User: The target is CLP11 from Sphyrna zygaena.

Target sequence: MEKLSKNITDVMNTISRKLESLPRPKYRNRPCPDDWTFFNGSCYIFSAMKASWSDSQKYCSIQQAHLLVINTIEEQYFIAMKGKAKEFWFGLHDRDTENKWEWVDGTDYEATTKFWAPGEPNNANSGEDCAHTNGSGRWNDNNCSKDLFFICEQEARSA

Starting minibinder: LSIEFNLKAIAAFLNLLYGYLKKADEVEDDEEAAEYYAAQARNLYDIISEIYEEVKEQIKELQ

Model: Everything said here about structures and binding comes from computed predictions, not measurements.

User: Could tryptophan in place of both Leu17 and Tyr45 cost the binder some of its grip?

Model: Yes, the predicted grip loosens, so the starting design remains the parent. From the binder's first helix, position 17 still meets target Ile15, and from its second, position 45 still covers target Met12, Ile15, Ser16 and Leu19. Binder Tyr18, Ala24 and Glu35 lose contacts, though, which suggests the bulkier rings disturb the fit along this target helix.

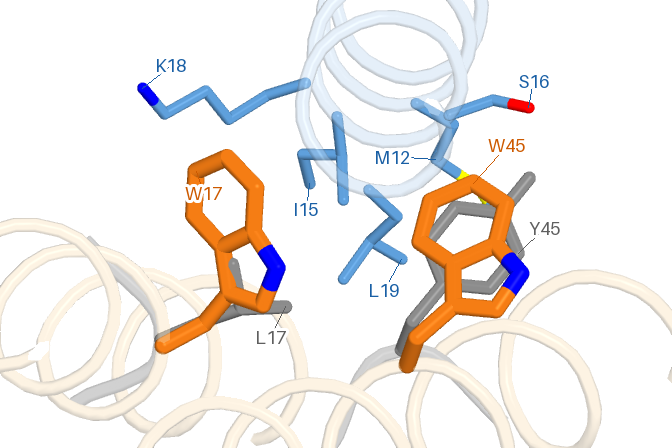
Tryptophan in place of Leu17 and Tyr45 near target Met12, Ile15 and Leu19, with old side chains gray, new ones orange and target residues blue. Only one of the repeated predictions is pictured each time, with dashes for its possible hydrogen bonds; some don't hold up in repeat predictions, and the text doesn't count them.

User: What are tyrosine in place of Phe5 and asparagine in place of Gln40 likely to do to binding?

Model: Likely enhance it, and this design becomes the parent. Tyr5 keeps the old ring's contacts with target Tyr77 and Ala80. The binder's shorter Asn40 stays against target Phe38 and adds a hydrogen bond to the target's Gly41 backbone, while binder Glu50 gains a salt bridge to target Lys82. These polar links may help, but neither change can be credited alone.

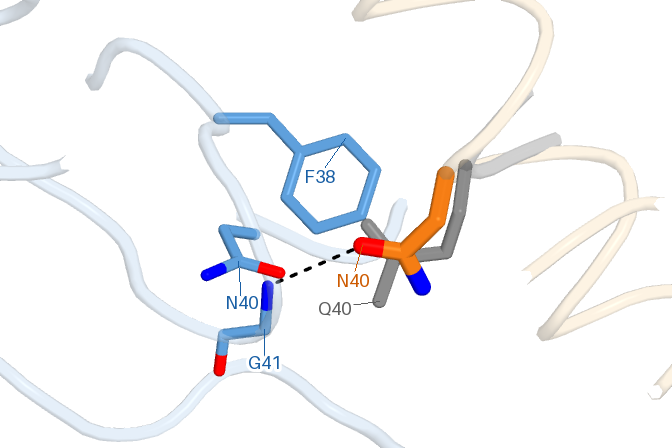
Asparagine in place of binder Gln40, near target Phe38, Asn40 and Gly41.

User: If we put tryptophan in place of Leu21 and glutamine in place of Tyr36, do we lose affinity?

Model: Yes, predicted affinity falls sharply, and the parent stays. Trp21 keeps target Lys18 and adds Leu22, but Gln36 only grazes the target's tail, where the tyrosine lay against Arg157 and Ser158. The binder's Asp25 salt bridge and Asn40 hydrogen bond also disappear. Losing the broad ring at 36 is one plausible cause.

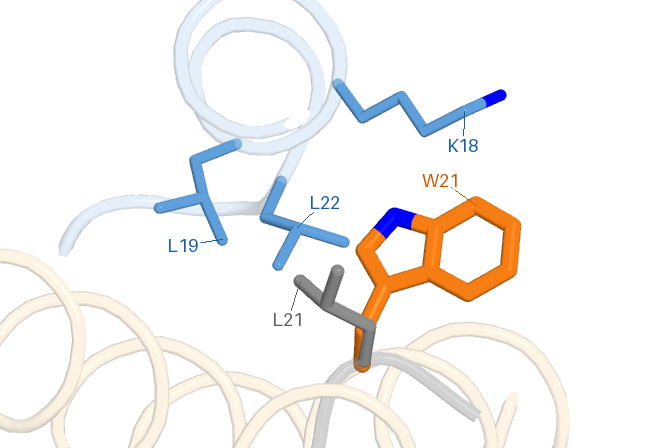
Tryptophan in place of Leu21, near target Lys18, Leu19 and Leu22.

User: Imagine the parent with only glutamine in place of its Asn40 and lysine in place of Tyr52. How would affinity compare?

Model: It is predicted to be lower, so both changes are dropped. Gln40 retains the hydrogen bond to target Gly41. Tyr52, however, hydrogen-bonds to target Ser5 and Thr9, whereas lysine merely rests against target Ile8 and Thr9. A rigid ring tipped with a hydroxyl probably suits that spot better than a flexible chain.

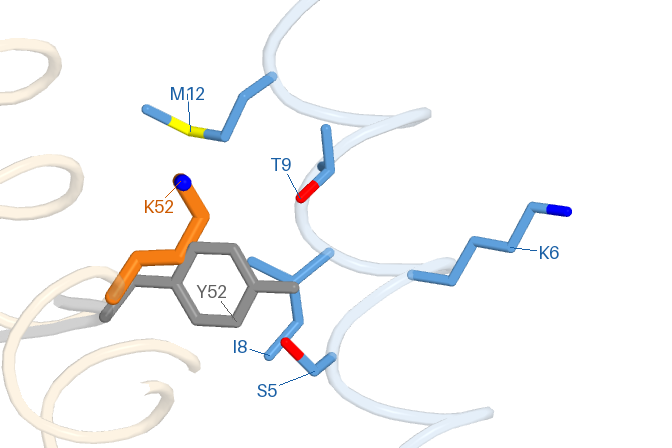
Lysine in place of Tyr52, near target Ser5, Ile8 and Thr9.

User: Could glutamate in place of Tyr18 and glutamine in place of Lys56 weaken the interaction?

Model: Unlikely; it should stay similar, and the parent is kept. Glu18 gives up the tyrosine's contact with target Ile15, and position 56 only brushes target Ser5 either way. Both positions appear peripheral.

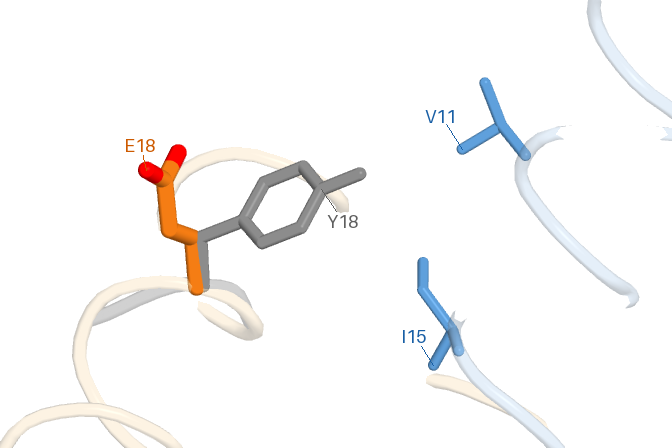
Glutamate in place of Tyr18, near target Val11 and Ile15.

User: Could valine in place of Ala9 and leucine in place of Ile47 loosen the binder's grip?

Model: No, the modelled grip stays about as before, and neither change carries forward. Val9 still meets target Tyr77, and Leu47 meets target Phe39, Phe78 and Met81 just as isoleucine does. These hydrophobic surfaces seem to tolerate small differences in shape.

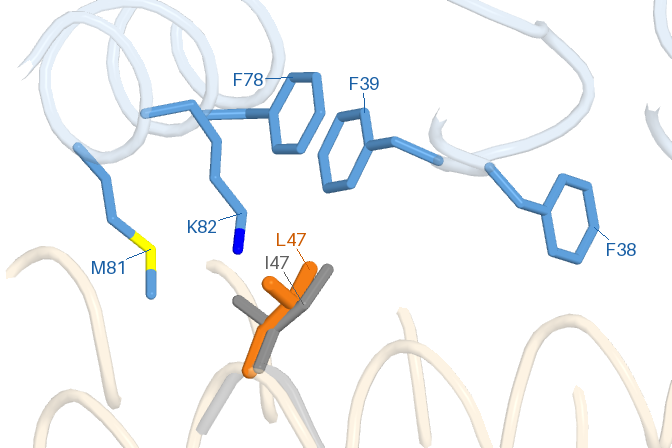
Leucine in place of Ile47, near target Phe39, Phe78 and Met81.

User: What's the likely effect of valine in place of Leu16 and glutamate in place of Asp25?

Model: Binding likely diminishes, so the parent stands. Leu16 spans target Asn40 and Glu74, while the shorter valine reaches only Glu74. Glu25 keeps the negative charge but not aspartate's salt bridge to target Lys18. Side-chain length could matter at either position.

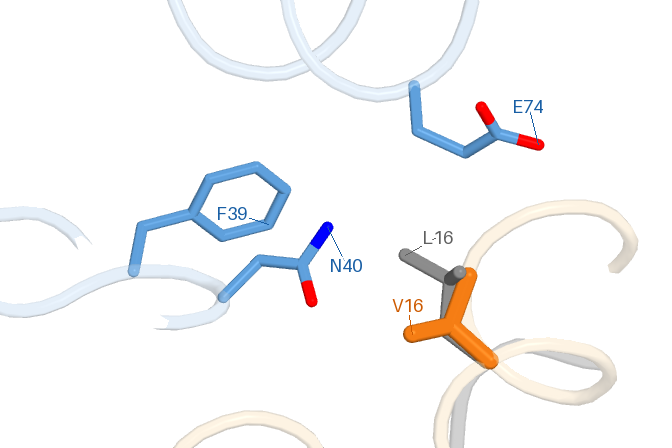
Valine in place of Leu16, near target Phe39, Asn40 and Glu74.

User: With isoleucine in place of Leu16 and lysine in place of Glu50, do we lose affinity?

Model: Yes, computed affinity falls, and the design is set aside. Ile16 preserves leucine's contacts with target Asn40 and Glu74. The clearer loss is in the second helix, where Glu50 forms salt bridges with target Lys82 and Lys84. Lysine abandons both, presumably repelled by their positive charge.

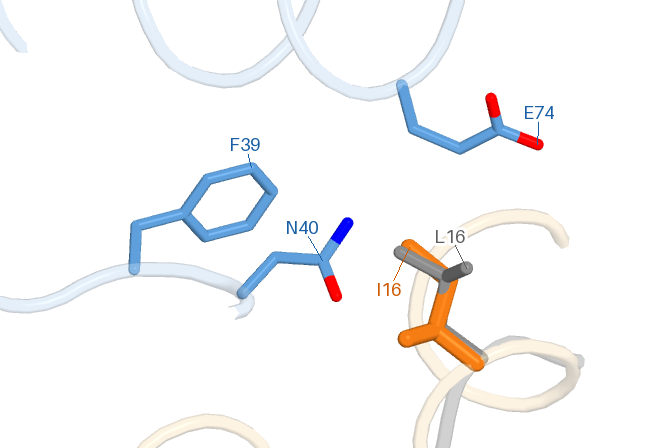
Isoleucine in place of Leu16, near target Phe39, Asn40 and Glu74.

User: Picture a version differing only by alanine in place of Leu1 and tryptophan in place of Tyr36. How does it compare?

Model: Its predicted affinity is roughly unchanged, leaving the same parent. At the binder's tip, Ala1 lets go of target Ala80 and Ser136. Trp36 keeps target Arg157 and Ser158 and spreads onto Phe38, Gly41 and Ala156. There is room for a larger ring, though the gain and loss may cancel.

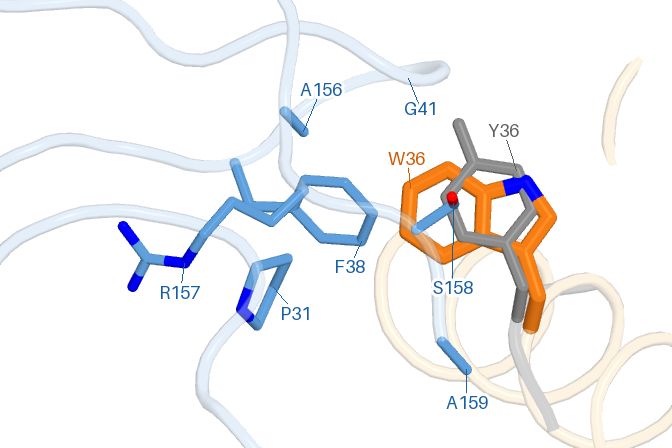
Tryptophan in place of Tyr36, near target Phe38, Gly41, Arg157 and Ser158.

User: Could alanine in place of Arg42 and histidine in place of Leu44 weaken the interaction?

Model: Yes, it likely weakens it greatly, so neither is adopted. Arg42 hydrogen-bonds to the target backbone at Leu19, Leu22 and Pro23, and alanine replaces none of that. His44 still meets target Phe39 and adds target Asn40, but sets a polar ring where leucine offers a hydrophobic match. Either change could be responsible.

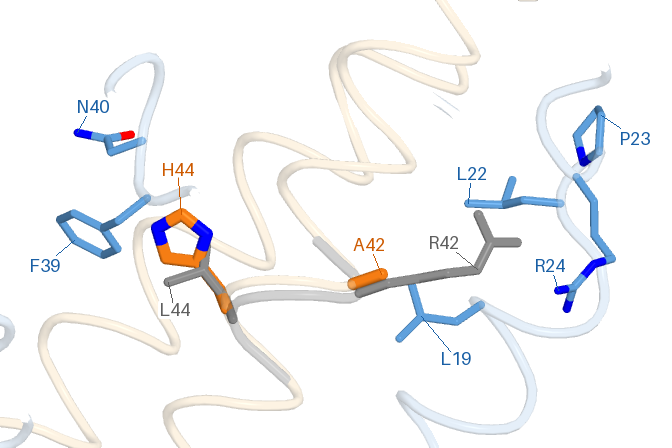
Alanine in place of Arg42 and histidine in place of Leu44, near target Leu19, Pro23, Arg24 and Phe39.

User: Could histidine in place of Leu16 and aspartate in place of Asn43 cost the binder some grip?

Model: Yes, the predicted grip loosens a great deal, and the parent stays. His16 gains a hydrogen bond to target Glu74 but leaves target Asn40. Asp43 loses asparagine's hydrogen bond to the target's Phe38 backbone, and binder Asn40 loses its bond to target Gly41. Aspartate cannot donate a hydrogen bond as an amide can, which may make it a poor partner for this strand.

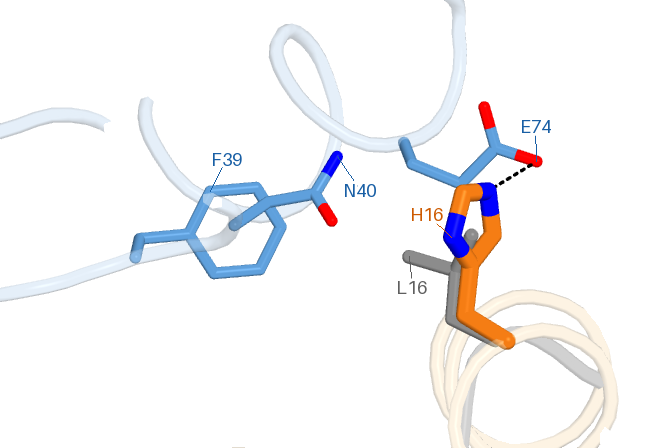
Histidine in place of Leu16, near target Phe39, Asn40 and Glu74.

User: What are tyrosine in place of Ala38 and aspartate in place of Arg42 likely to do?

Model: Likely very little, so the parent is retained. Tyr38 meets target Leu22, as alanine does. Asp42 gives up arginine's backbone hydrogen bonds, but turns a close approach of like charges with target Arg24 into a salt bridge. That trade may compensate, and it shows that arginine is not indispensable here.

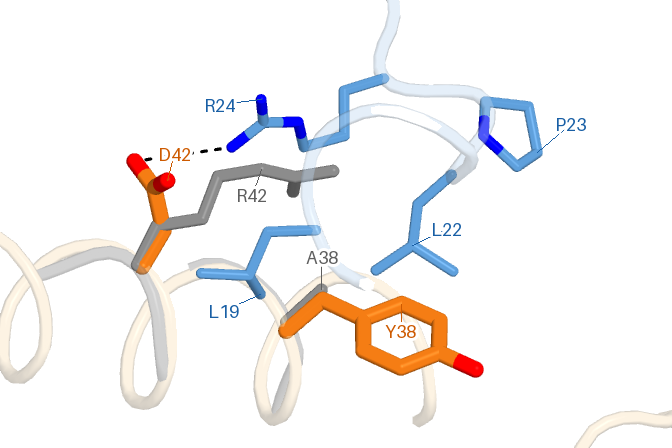
Aspartate in place of Arg42 and tyrosine in place of Ala38, near target Leu22 and Arg24.

User: If we put tryptophan in place of Leu7 and alanine in place of Phe13, do we lose affinity?

Model: Yes, modelled affinity drops steeply, and both changes are discarded. Trp7 keeps target Leu4 and adds Ile8. Phe13, however, nestles among target Phe39, Glu74, Tyr77 and Phe78, and alanine reaches none of them. Vacating that largely aromatic site is the likeliest explanation.

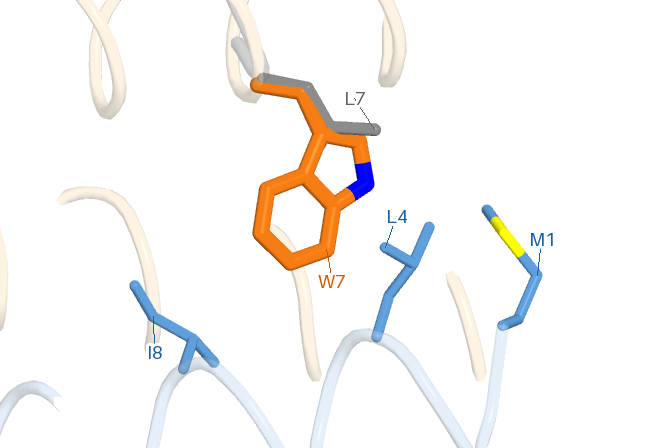
Tryptophan in place of Leu7, near target Met1, Leu4 and Ile8.

User: Suppose the only differences are methionine in place of Tyr5 and tryptophan in place of Leu21. How would affinity compare?

Model: It is expected to be comparable, and the parent holds. Met5 keeps target Tyr77 but not Ala80. Trp21 touches target Lys18 and Leu22 and hydrogen-bonds to the Lys18 backbone, while binder Asp25 loses its salt bridge. Since Trp21 is tolerated here, its earlier sharp decline alongside Gln36 points more toward the loss of Tyr36.

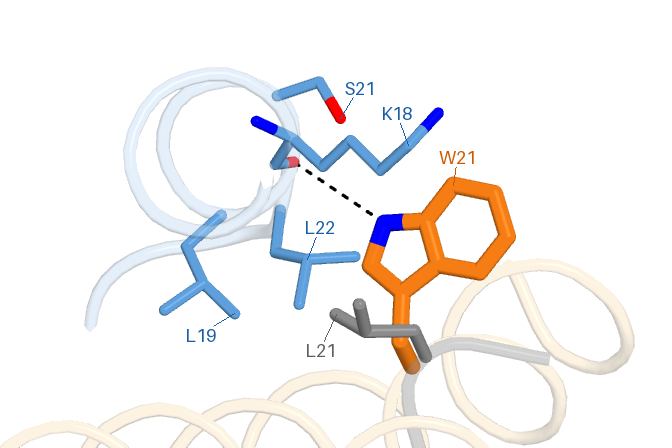
Tryptophan in place of Leu21, near target Lys18, Ser21 and Leu22.

User: Could arginine in place of Asp25 and leucine in place of Glu50 weaken the interaction?

Model: Yes, it likely weakens it, so we keep the parent. Asp25 pairs with target Lys18, and Glu50 with target Lys82 and Lys84; neither replacement makes a lasting contact. The Asp25 bridge has just proved expendable in another design, so Glu50 may be the more important acid.

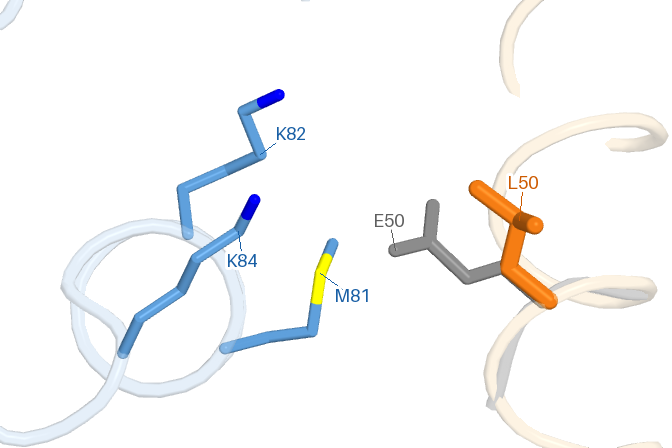
Leucine in place of Glu50, near target Met81, Lys82 and Lys84.

User: Could glutamate in place of both Tyr5 and Ile48 loosen the grip?

Model: Yes, the computed grip becomes far looser, and the parent remains. Glu5 comes away from target Tyr77 and Ala80. Glu48 still lies against target Met12, but brings a charge to a contact that was hydrophobic. Both surfaces probably prefer nonpolar partners, though the two effects can't be separated.

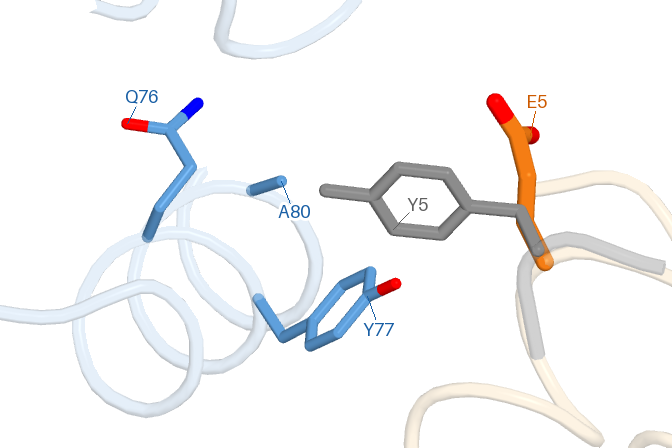
Glutamate in place of Tyr5, near target Gln76, Tyr77 and Ala80.

User: What are serine in place of Asn43 and asparagine in place of Ile47 likely to do to binding?

Model: Likely enhance it, making this design the parent. Ser43 preserves the hydrogen bond to the target's Phe38 backbone with a smaller side chain. Asn47 keeps target Phe78 and Met81 but releases Phe39. Binder Tyr36 now reaches target Phe38, and Glu35 reaches target Arg24, so the second helix may settle more closely. The contacts don't fully explain the gain.

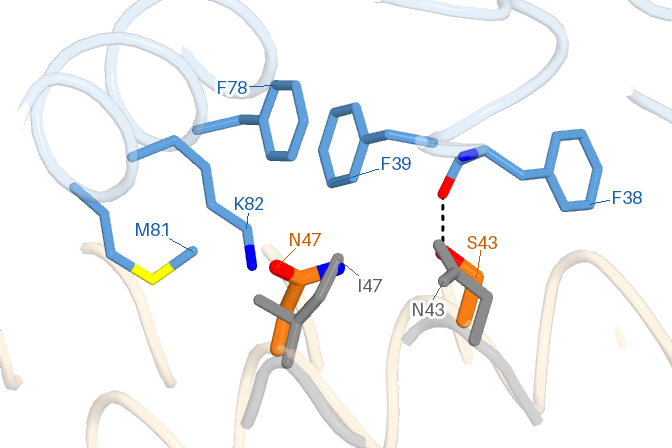
Serine in place of Asn43 and asparagine in place of Ile47, near target Phe38, Phe39, Phe78 and Met81.

User: With isoleucine in place of Leu21 and aspartate in place of Glu35, do we lose affinity?

Model: No, predicted affinity holds about level, and the parent is unchanged. Ile21 keeps target Lys18 and adds Leu19. The shorter Asp35 retains target Pro25 but no longer reaches Pro23 or Arg24. Both positions seem forgiving.

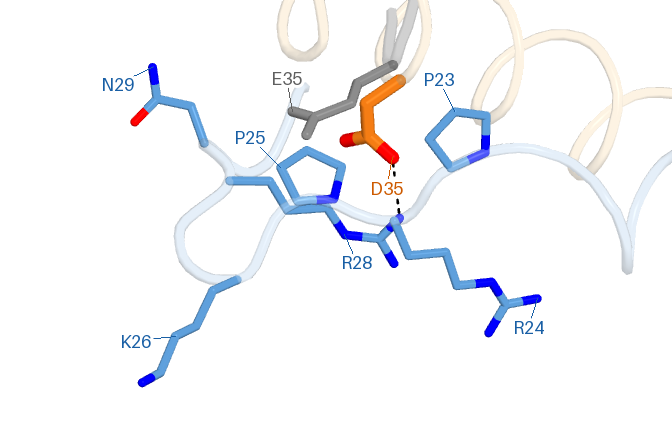
Aspartate in place of Glu35, near target Pro23, Arg24 and Pro25.

User: Which design is best overall?

Model: The one with tyrosine in place of Phe5, asparagine in place of Gln40, serine in place of Asn43 and asparagine in place of Ile47. Its modelled interface is confident, and it is predicted to bind far better than the starting design.

Final sequence: LSIEYNLKAIAAFLNLLYGYLKKADEVEDDEEAAEYYAANARSLYDNISEIYEEVKEQIKELQ

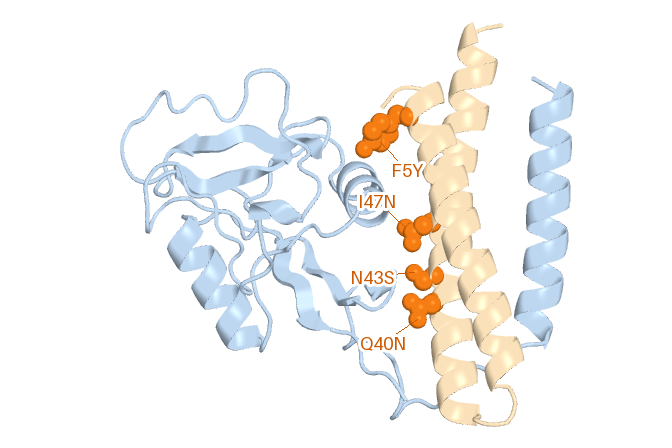
The final complex, with the target pale blue, the binder pale orange and side chains that differ from the start as orange spheres.

User: What does this target want from a binder?

Model: With the caution that every change came in a pair, the predictions favor a hydrophobic center supported by well-placed polar groups. On the binder's first helix, that means phenylalanine at 13 among the target's aromatic residues, leucine at 16, and an aromatic ring or methionine at 5 against target Tyr77.

On the second helix, they favor an aromatic ring at 36, leucine at 44 against target Phe39, isoleucine at 48 against target Met12, and tyrosine at 45 and 52 along the target's first helix. Small, neutral hydrogen-bonding side chains suit 40 and 43, facing the target backbone at Gly41 and Phe38, and asparagine works at 47 alongside Ser43. Glutamate at 50 complements target Lys82 and Lys84. Position 42 seems to need a polar link, through arginine to the target's backbone or aspartate to its Arg24.

The predictions argue against alanine at 13, negative charge at 5, 43 or 48, removing the acid at 50 or the rings at 36 and 52, and tryptophans at 17 and 45 together. Binder positions 1, 9, 18, 21, 35 and 56 appear to leave more freedom.